The target is a bacterial BLUF domain-containing protein.

Target sequence: MHSYTDTSRLRGRAVLYRLIYAAETVGSTGASTLSLAQILGAATVNNRRDNITSAVMFHDGWCLQGIEGSRQDVDRLMRRIRDDRRLNNIRIVSDKPVAERRFPEPMGLCDDPCAMMKAIGLTNMAQITAYHADRIVELKQAA

Starting antibody Fv, with each chain numbered sequentially: VH: DVQLQESGPSLVKPSQTLSLTCSVTGDSLLFRRWSWIRKFPGNRLEYMGFVYYSGSAYYNPSLKSRISITRDTSKNQYYLDLNSVTTEDTATYYCANRSLSYWGQGTLVTVSA VL: DIVLTQSPATLSVTPGNSVSLSCRASQSVEILLHWYQQKSHESPRLLIKYASVLSSGIPSRFSGSGSGTDFTLSINSVETEDFGMYFCQQGKSKNLTFGGGTKLEIK

Structure prediction before any mutation:
């Protein structure tokens, strides 16, 4: 970045982004305690290092994850996610600047994905839209 | 099937520390938040706080100076310590997940001289 | 703290009749309002999540409605097993709070 074109530095603050993606899980990814420990353990350490907060939901062969951080940190994480062999057909549902973080932890696991999906009127994760993603963020306390 | 079970003393003397254990089976403590709630005589429920698997905790402001919630992920257990109890701390104590969809059986703790 | 006010405090009903229980929040909780049943000597049982989503295993005679500050739990054709305490709980704030409860008793 050219020094005289760095608008985030000129503003004196880093702009915070929230990216939400959906993906299909491969095999037993997210379906077992072992697979969850492997996925979430490494991700938690990396997210803490990179000042990223996130929340994740595994349901019926799908992963839905929200990621919050600087543009650079979010983009770097997404490059790693796109190379992760445990996920297929990754689709960005929403990616926008936000005023504040809504996820309190480097990694949080949703307690009741089925109830969450019913609450937002979503029957199939493949059909998730940016509207559904906004609704999920509003319900973050119940996760 | 997730199951939670409280254990600890049923009688505690005033000024002592109330210490309870929640044992979780059928799911892991990892990456989740785990709660303590109490129900006073007269059916008033009070949320006490939670612990995240990493050890970070949140406490109800009314209890903040007296409460500690900790965990042991290797035993799949988490704990409540409530210091300097009085008779007003007599209640049934429940452990639950953060969303309060799974509850333990509850344990009555009486604070009496 | 968000205060939840339940009314009535006690509701007497003949089995077969329908009832509605009210919960009002001191500020908007959106749809983050949940309903629990607690019978004597039992733990609370989640009935309704997110104002209107029926929890697994709960009979369809239970339903919930509302958003923001005014919420209703409805029981269509009350059965004898439904008598007990009912609590609302908000999940909007970090410090979760409960209503004072409504006792459903036989008339």
């Amino acid at each position: 970045m050219h020094s005289y074109t760095d608008t985030s530095r000129l503003r004196g603050r880093a702009v915070l982004y929230r990216l939400i993606y959906a993906a299909e899980t491969v095999g037993s990814t997210g379906a077992s305690t072992l697979s969850l420990a492997q996925i979430l353990g490494a991700a938690t350490v990396n997210n803490r290092r990179d000042n990223i907060t996130s929340a994740v939901m595994f349901h019926d062969g799908w992963c839905l994850q929200g990621i919050e951080g600087s543009r650079q940190d979010v983009d770097r994480l997404m490059r790693r996610i796109r190379d992760d062999r445990r996920l297929n057909n990754i689709r960005i549902v929403s990616d926008k600047p936000v005023a504040e973080r809504r996820f309190p932890e480097p990694m949080g696991l949703c307690d009741d994905p089925c109830a969450m999906m019913k609450a937002i009127g979503l029957t199939n994760m493949a059909q998730i839209t940016a509207y559904h993603a906004d609704r999920i963020v509003e319900l973050k306390q119940a996760a | 099937d997730v199951q939670l079970q409280e254990s600890g003393p049923s009688l505690v003397k005033p000024s002592q520390t109330l210490s309870l254990t929640c044992s979780v089976t059928g799911d892991s403590l990892l990456f989740r938040r785990w709660s303590w709630i109490r129900k006073f005589p007269g059916n008033r429920l009070e949320y006490m706080g939670f612990v995240y698997y990493s050890g970070s905790a949140y406490y109800n402001p009314s209890l903040k100076s007296r409460i500690s919630i900790t965990r042991d992920t290797s035993k799949n257990q988490y704990y409540l310590d409530l210091n300097s109890v009085t008779t007003e701390d007599t209640a049934t104590y429940y452990c639950a997940n953060r969303s309060l969809s799974y509850w333990g059986q509850g344990t009555l703790v009486t604070v009496s001289a | 703290d968000i205060v939840l006010t339940q009314s009535p405090a006690t509701l007497s009903v003949t089995p077969g009749n329908s009832v509605s229980l009210s919960c009002r929040a001191s500020q908007s909780v959106e749809i983050l309002l949940h309903w629990y049943q607690q019978k004597s000597h039992e733990s609370p049982r989640l009935l309704i999540k997110y104002a209107s989503v029926l929890s697994s295993g709960i009979p369809s005679r239970f339903s919930g409605s509302g958003s923001g500050t005014d919420f209703t739990l409805s029981i269509n054709s009350v059965e004898t097993e439904d008598f007990g305490m009912y609590f609302c709980q908000q999940g909007k704030s970090k410090n979760l709070t409960f209503g004072g409860g409504t006792k459903l008793e036989i008339k």

Every structure described here, and every gain, loss or lack of effect, is computed rather than measured.

What happens when the starting design receives VH S28R+F31L with VL K49H? Predicted binding is greatly reduced. VH R28 rests against target T33 and VL H49 against target A115, but the binder shifts. VH F31 lay against target L40 and G41 and shared a backbone hydrogen bond with L109, whereas the leucine meets target T33 and L36. Target D111 also loses its salt bridge to VH R32 and a hydrogen bond from VH S99, which probably outweighs the new contacts.

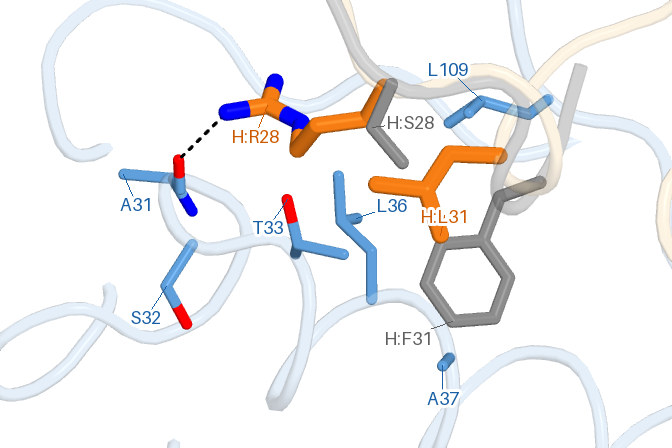
VH F31L+S28R near target T33, L36 and L109, with the old binder laid onto the new pose, old side chains gray, new ones orange and target residues blue. These views use one predicted model apiece and draw its polar contacts as dashes; some don't hold up in repeat predictions, and the text doesn't count them.

How does VH R32S with VL S93G fare? It ranks far lower than the start. At VH 32, a short, neutral serine cannot replace arginine's salt bridge to target D111 or its contact with target L109, and neighboring VH F31 loses its backbone hydrogen bond. VL 93 hardly meets the target in either form, so the arginine is the likelier loss.

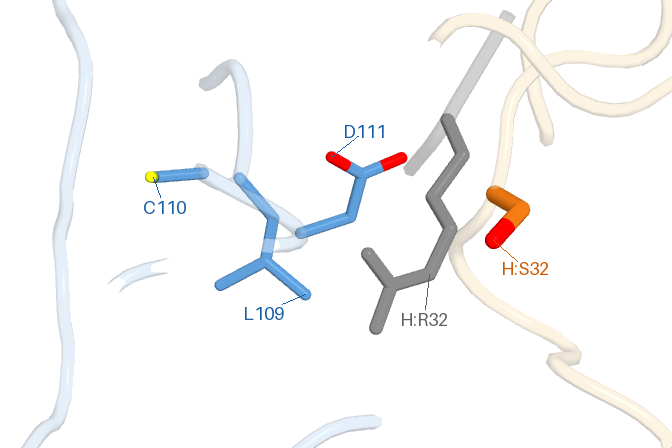
VH R32S beside target L109, C110 and D111.

What about VH L30S together with VL Y50N? This variant is expected to be a much weaker binder. It cannot be placed reliably on the target, so only the old contacts offer clues. VH L30 merely grazed target A37, while VL Y50 covered target A115, M116, A119 and L139, a nonpolar patch that a small, polar asparagine probably suits poorly.

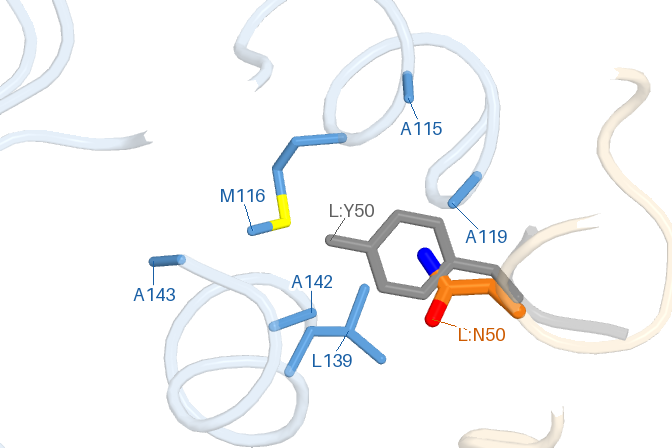
VL Y50N, laid onto the earlier pose, near target A115, M116, A119 and L139.

Does VL L32F+S93E help or hurt? It is expected to hurt badly, and again no trustworthy arrangement of the complex emerges. VL L32 sat against target L139, where a rigid ring may not fit. VL S93 had no lasting contact, but glutamate adds a charge, so either mutation could be responsible.

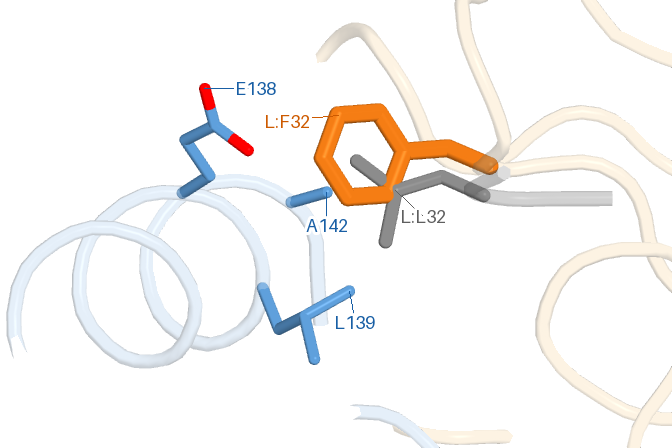
VL L32F beside target E138, L139 and A142.

What follows from exchanging two tyrosines, through VH Y52A and VL Y50V? The pair is predicted to be severely damaging. VH A52 still touches target E105 but lacks tyrosine's hydrogen bond to the target M107 backbone. VL V50 reaches target A115 and K118, giving up M116, A119 and L139. The binder shifts and VH S99 loses its hydrogen bonds to target D111, suggesting that one or both rings help set its position.

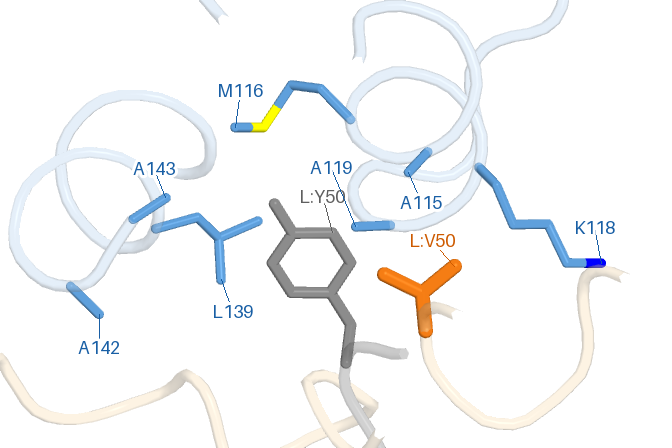
VL Y50V among target A115, M116, K118, A119 and L139.

Where does VH N97D with VL Y50L rank? Far lower than the start. VL L50 keeps target A115 and A119 but misses M116 and L139, so being hydrophobic may not suffice without the ring's breadth. Meanwhile, VH 97 goes from brushing target D111 to holding a negative charge near it, a likely source of repulsion.

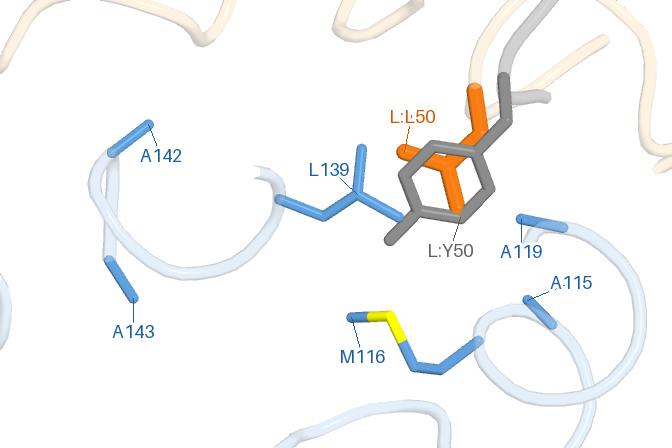
VL Y50L near target A115, M116, A119 and L139.

What would VH R32W+S99Y do? Predicted binding is sharply reduced. No dependable structure shows where the rings go, but both original residues held target D111, the arginine by a salt bridge and the serine by hydrogen bonds. Bulky aromatics remove the complementary charge and may crowd this polar site.

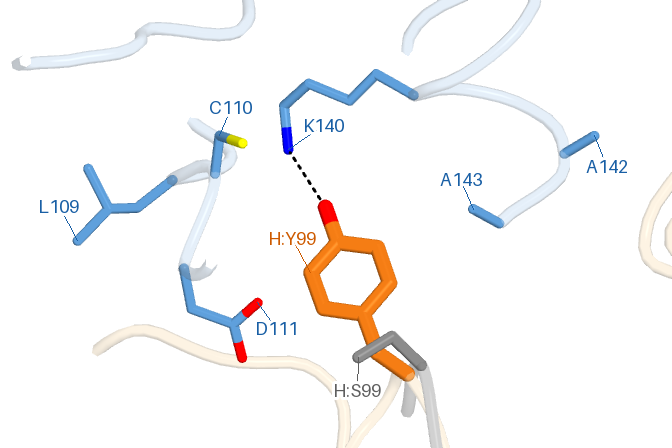
VH S99Y near target L109, D111 and K140.

How does the design respond to VH R33H with VL I31F? It is expected to be a weaker binder, though the drop is smaller than the preceding ones. VH H33 loses arginine's hydrogen bond to the target A143 backbone. VL I31 nestled against target L139, whereas phenylalanine only skims target R135. A larger side chain need not make more contact.

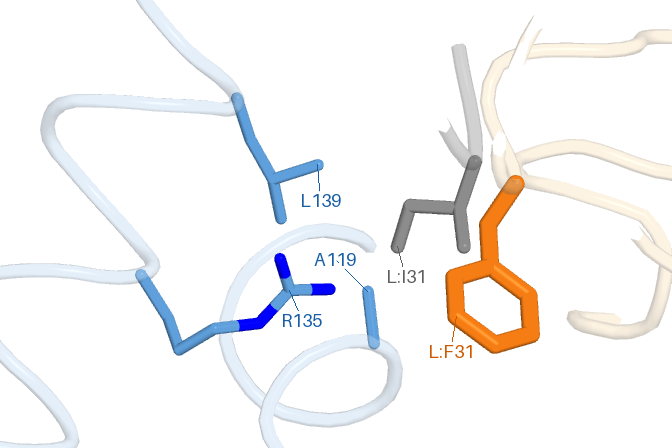
VL I31F beside target A119, R135 and L139.

And VH S28F+Y53Q? Predicted binding is improved, and this becomes the best design so far. VH F28 lies against target T33, which serine only brushed. VH 53 trades a hydrogen bond to target T44 for contacts with target E105 and G108, hydrogen bonding to E105 through its own backbone and to the target L109 backbone through its side chain. A flexible amide plausibly suits this strand, although either mutation could supply the gain.

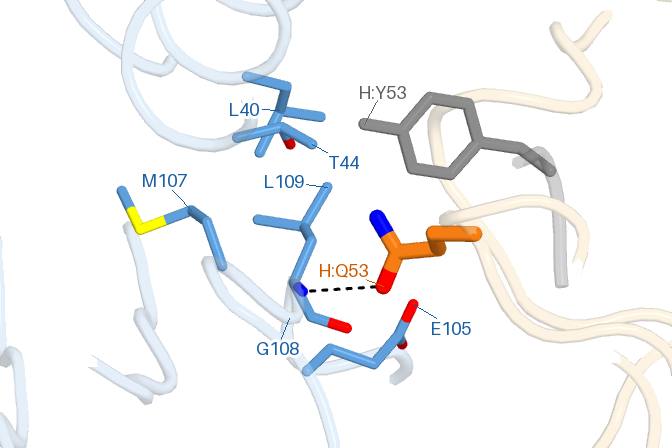
VH Y53Q among target T44, E105, G108 and L109.

With that pair retained, what does VH R98F with VL V53E bring? The variant ranks far lower. VH 98 exchanges a hydrogen bond to the target A142 backbone for contact with A143. VL V53 lay across target A115, K118 and A119, but glutamate keeps only the lysine, and its charge is probably unwelcome beside the alanines. The salt bridge to target D111 also passes from VH R32 to VH R33.

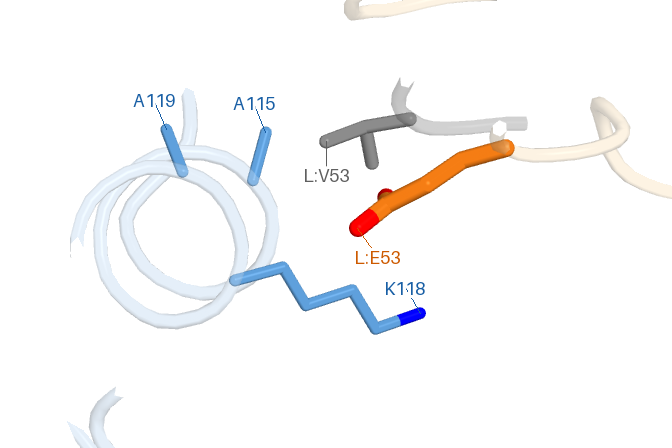
VL V53E beside target A115, K118 and A119.

What is the effect of VH Q53D+S54A+S99P? The combination is predicted to be highly damaging. VH 53 and 54 both disengage, losing their backbone hydrogen bonds to target E105 along with glutamine's hold on the strand. Aspartate is shorter and may be repelled by that glutamate. VH P99 still touches target D111, but proline has neither a hydroxyl nor a backbone NH to donate a hydrogen bond.

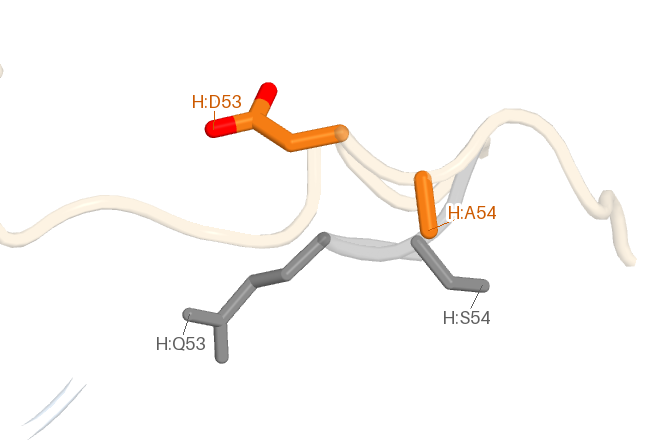
VH Q53D+S54A, with the old binder laid onto the new pose and no target residue near enough to draw.

How does VL G91S+S93K compare? Predicted binding is essentially unchanged, and the mutations are not kept. Both old residues only grazed target A142, and neither replacement makes a lasting contact. A few polar interactions change elsewhere, but these positions appear peripheral.

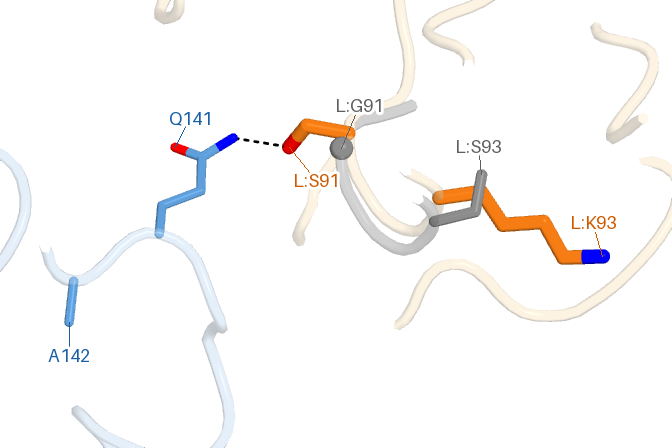
VL G91S+S93K near target Q141 and A142.

What comes of VH R32G with VL I31L? This is expected to be a far weaker binder than the best design so far. Glycine at VH 32 abolishes the salt bridge to target D111. At VL 31, leucine only brushes the target L139 that isoleucine pressed against, so branching may matter even between side chains of equal size.

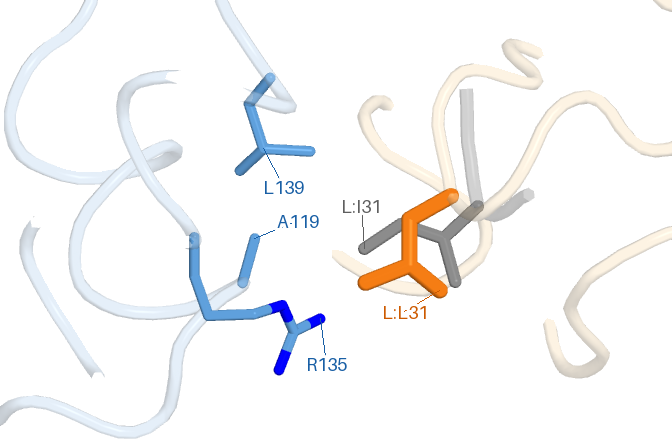
VL I31L beside target A119, R135 and L139.

What if two neighbors swap side chains, as in VH L30F+F31L? The swap is predicted to be advantageous and is carried forward. VH 30 now reaches target A37 as well as L40, while VH 31 keeps target L36 and L40 and releases T33 and A37. VH F28 also gains target A37, suggesting a better overall fit along this helix. VH F31L appeared earlier in a variant that ranked far lower, so a mutation cannot be judged apart from its companions.

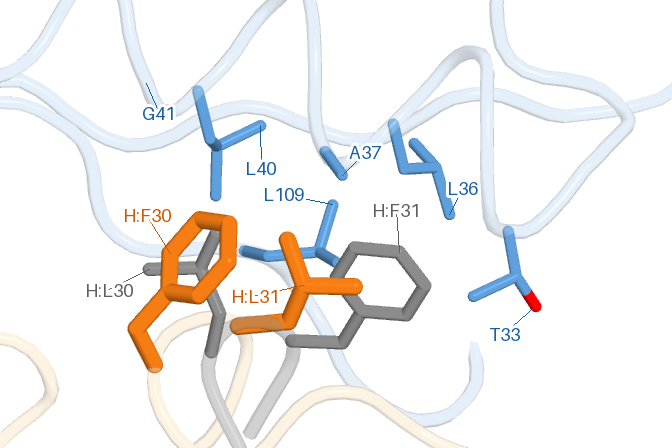
VH L30F+F31L near target T33, L36, A37 and L40.

Which way does VH S54A with VL E30D+K92R move the design? It ranks higher and becomes the best design so far. VL D30 remains near the like charge of target E138, as glutamate was, but adds a salt bridge to target R135. VH 54 bonds to target E105 through its backbone, which alanine preserves, and VL 92 only skims target A142 before and after. The salt bridge is a plausible explanation, though no variant isolates it.

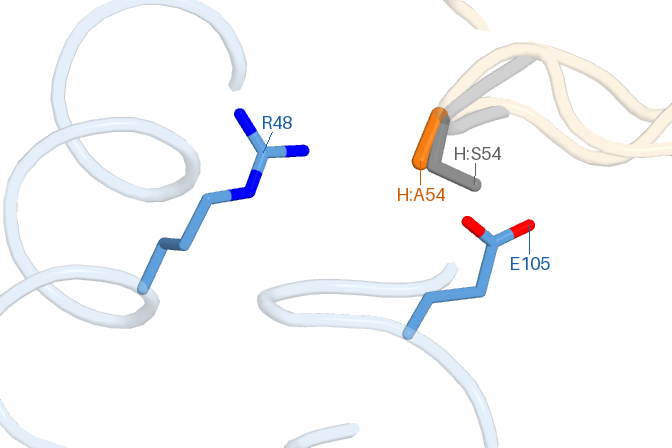
VH S54A near target R48 and E105.

What happens on adding VH F28S with VL I31F? Predicted binding is greatly reduced, and the mutations are dropped. VH S28 loses the ring's contacts with target T33 and A37. VL F31 gives up isoleucine's contacts with target A119 and L139 and again only grazes R135. Nonpolar contact thus shrinks on both chains, which probably accounts for the fall.

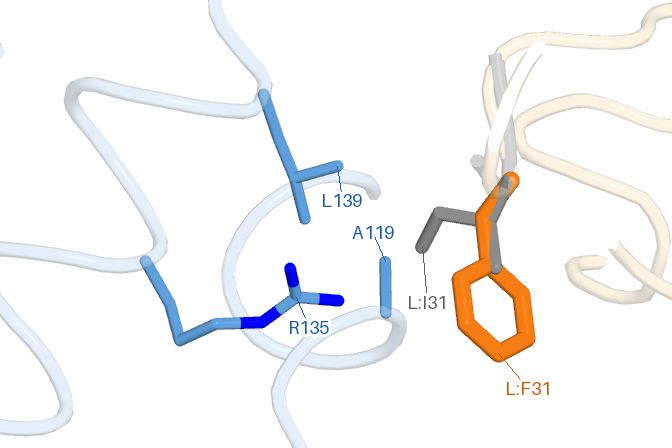
VL I31F near target A119, R135 and L139.

The best design overall carries VH S28F+L30F+F31L+Y53Q+S54A and VL E30D+K92R. It ranks far higher than the start, and its interface is modelled with confidence.

Its sequence is: VH: DVQLQESGPSLVKPSQTLSLTCSVTGDFLFLRRWSWIRKFPGNRLEYMGFVYQAGSAYYNPSLKSRISITRDTSKNQYYLDLNSVTTEDTATYYCANRSLSYWGQGTLVTVSA VL: DIVLTQSPATLSVTPGNSVSLSCRASQSVDILLHWYQQKSHESPRLLIKYASVLSSGIPSRFSGSGSGTDFTLSINSVETEDFGMYFCQQGRSKNLTFGGGTKLEIK

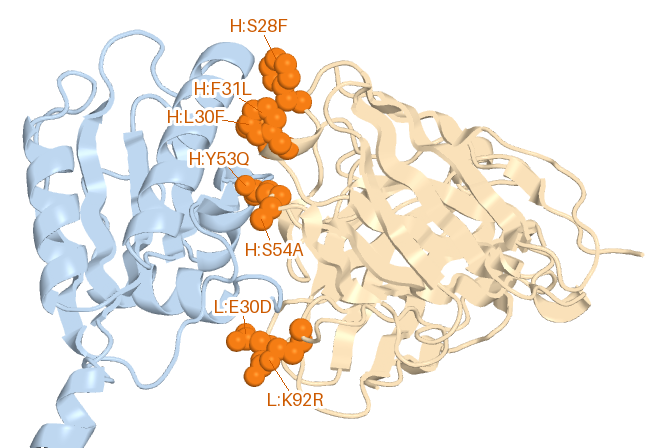
The whole final complex, with the target pale blue, the binder pale orange and side chains that differ from the start as orange spheres.

So what does this target want from a binder? The predictions favor well-fitted hydrophobic side chains on two patches. VH F28, F30 and L31 cover target T33, L36, A37 and L40. An aromatic VL Y50, with aliphatic VL I31, L32 and V53, covers target A115, M116, K118, A119 and L139.

They also favor specific polar partners: a positive VH R32 and a small hydrogen bond donor, VH S99, for target D111; a neutral amide, VH Q53, for the target backbone at M107 and L109, with VH Y52 and the VH 54 backbone engaging target E105; and probably an acidic VL D30 for target R135.

Lower-ranking variants suggest avoiding the loss of VH R32, a smaller residue at VL 50, phenylalanine at VL 31 or 32, a bulky residue or proline at VH 99, and acids at VH 53, VH 97 or VL 53. Because every variant combines mutations, each of these preferences remains an inference.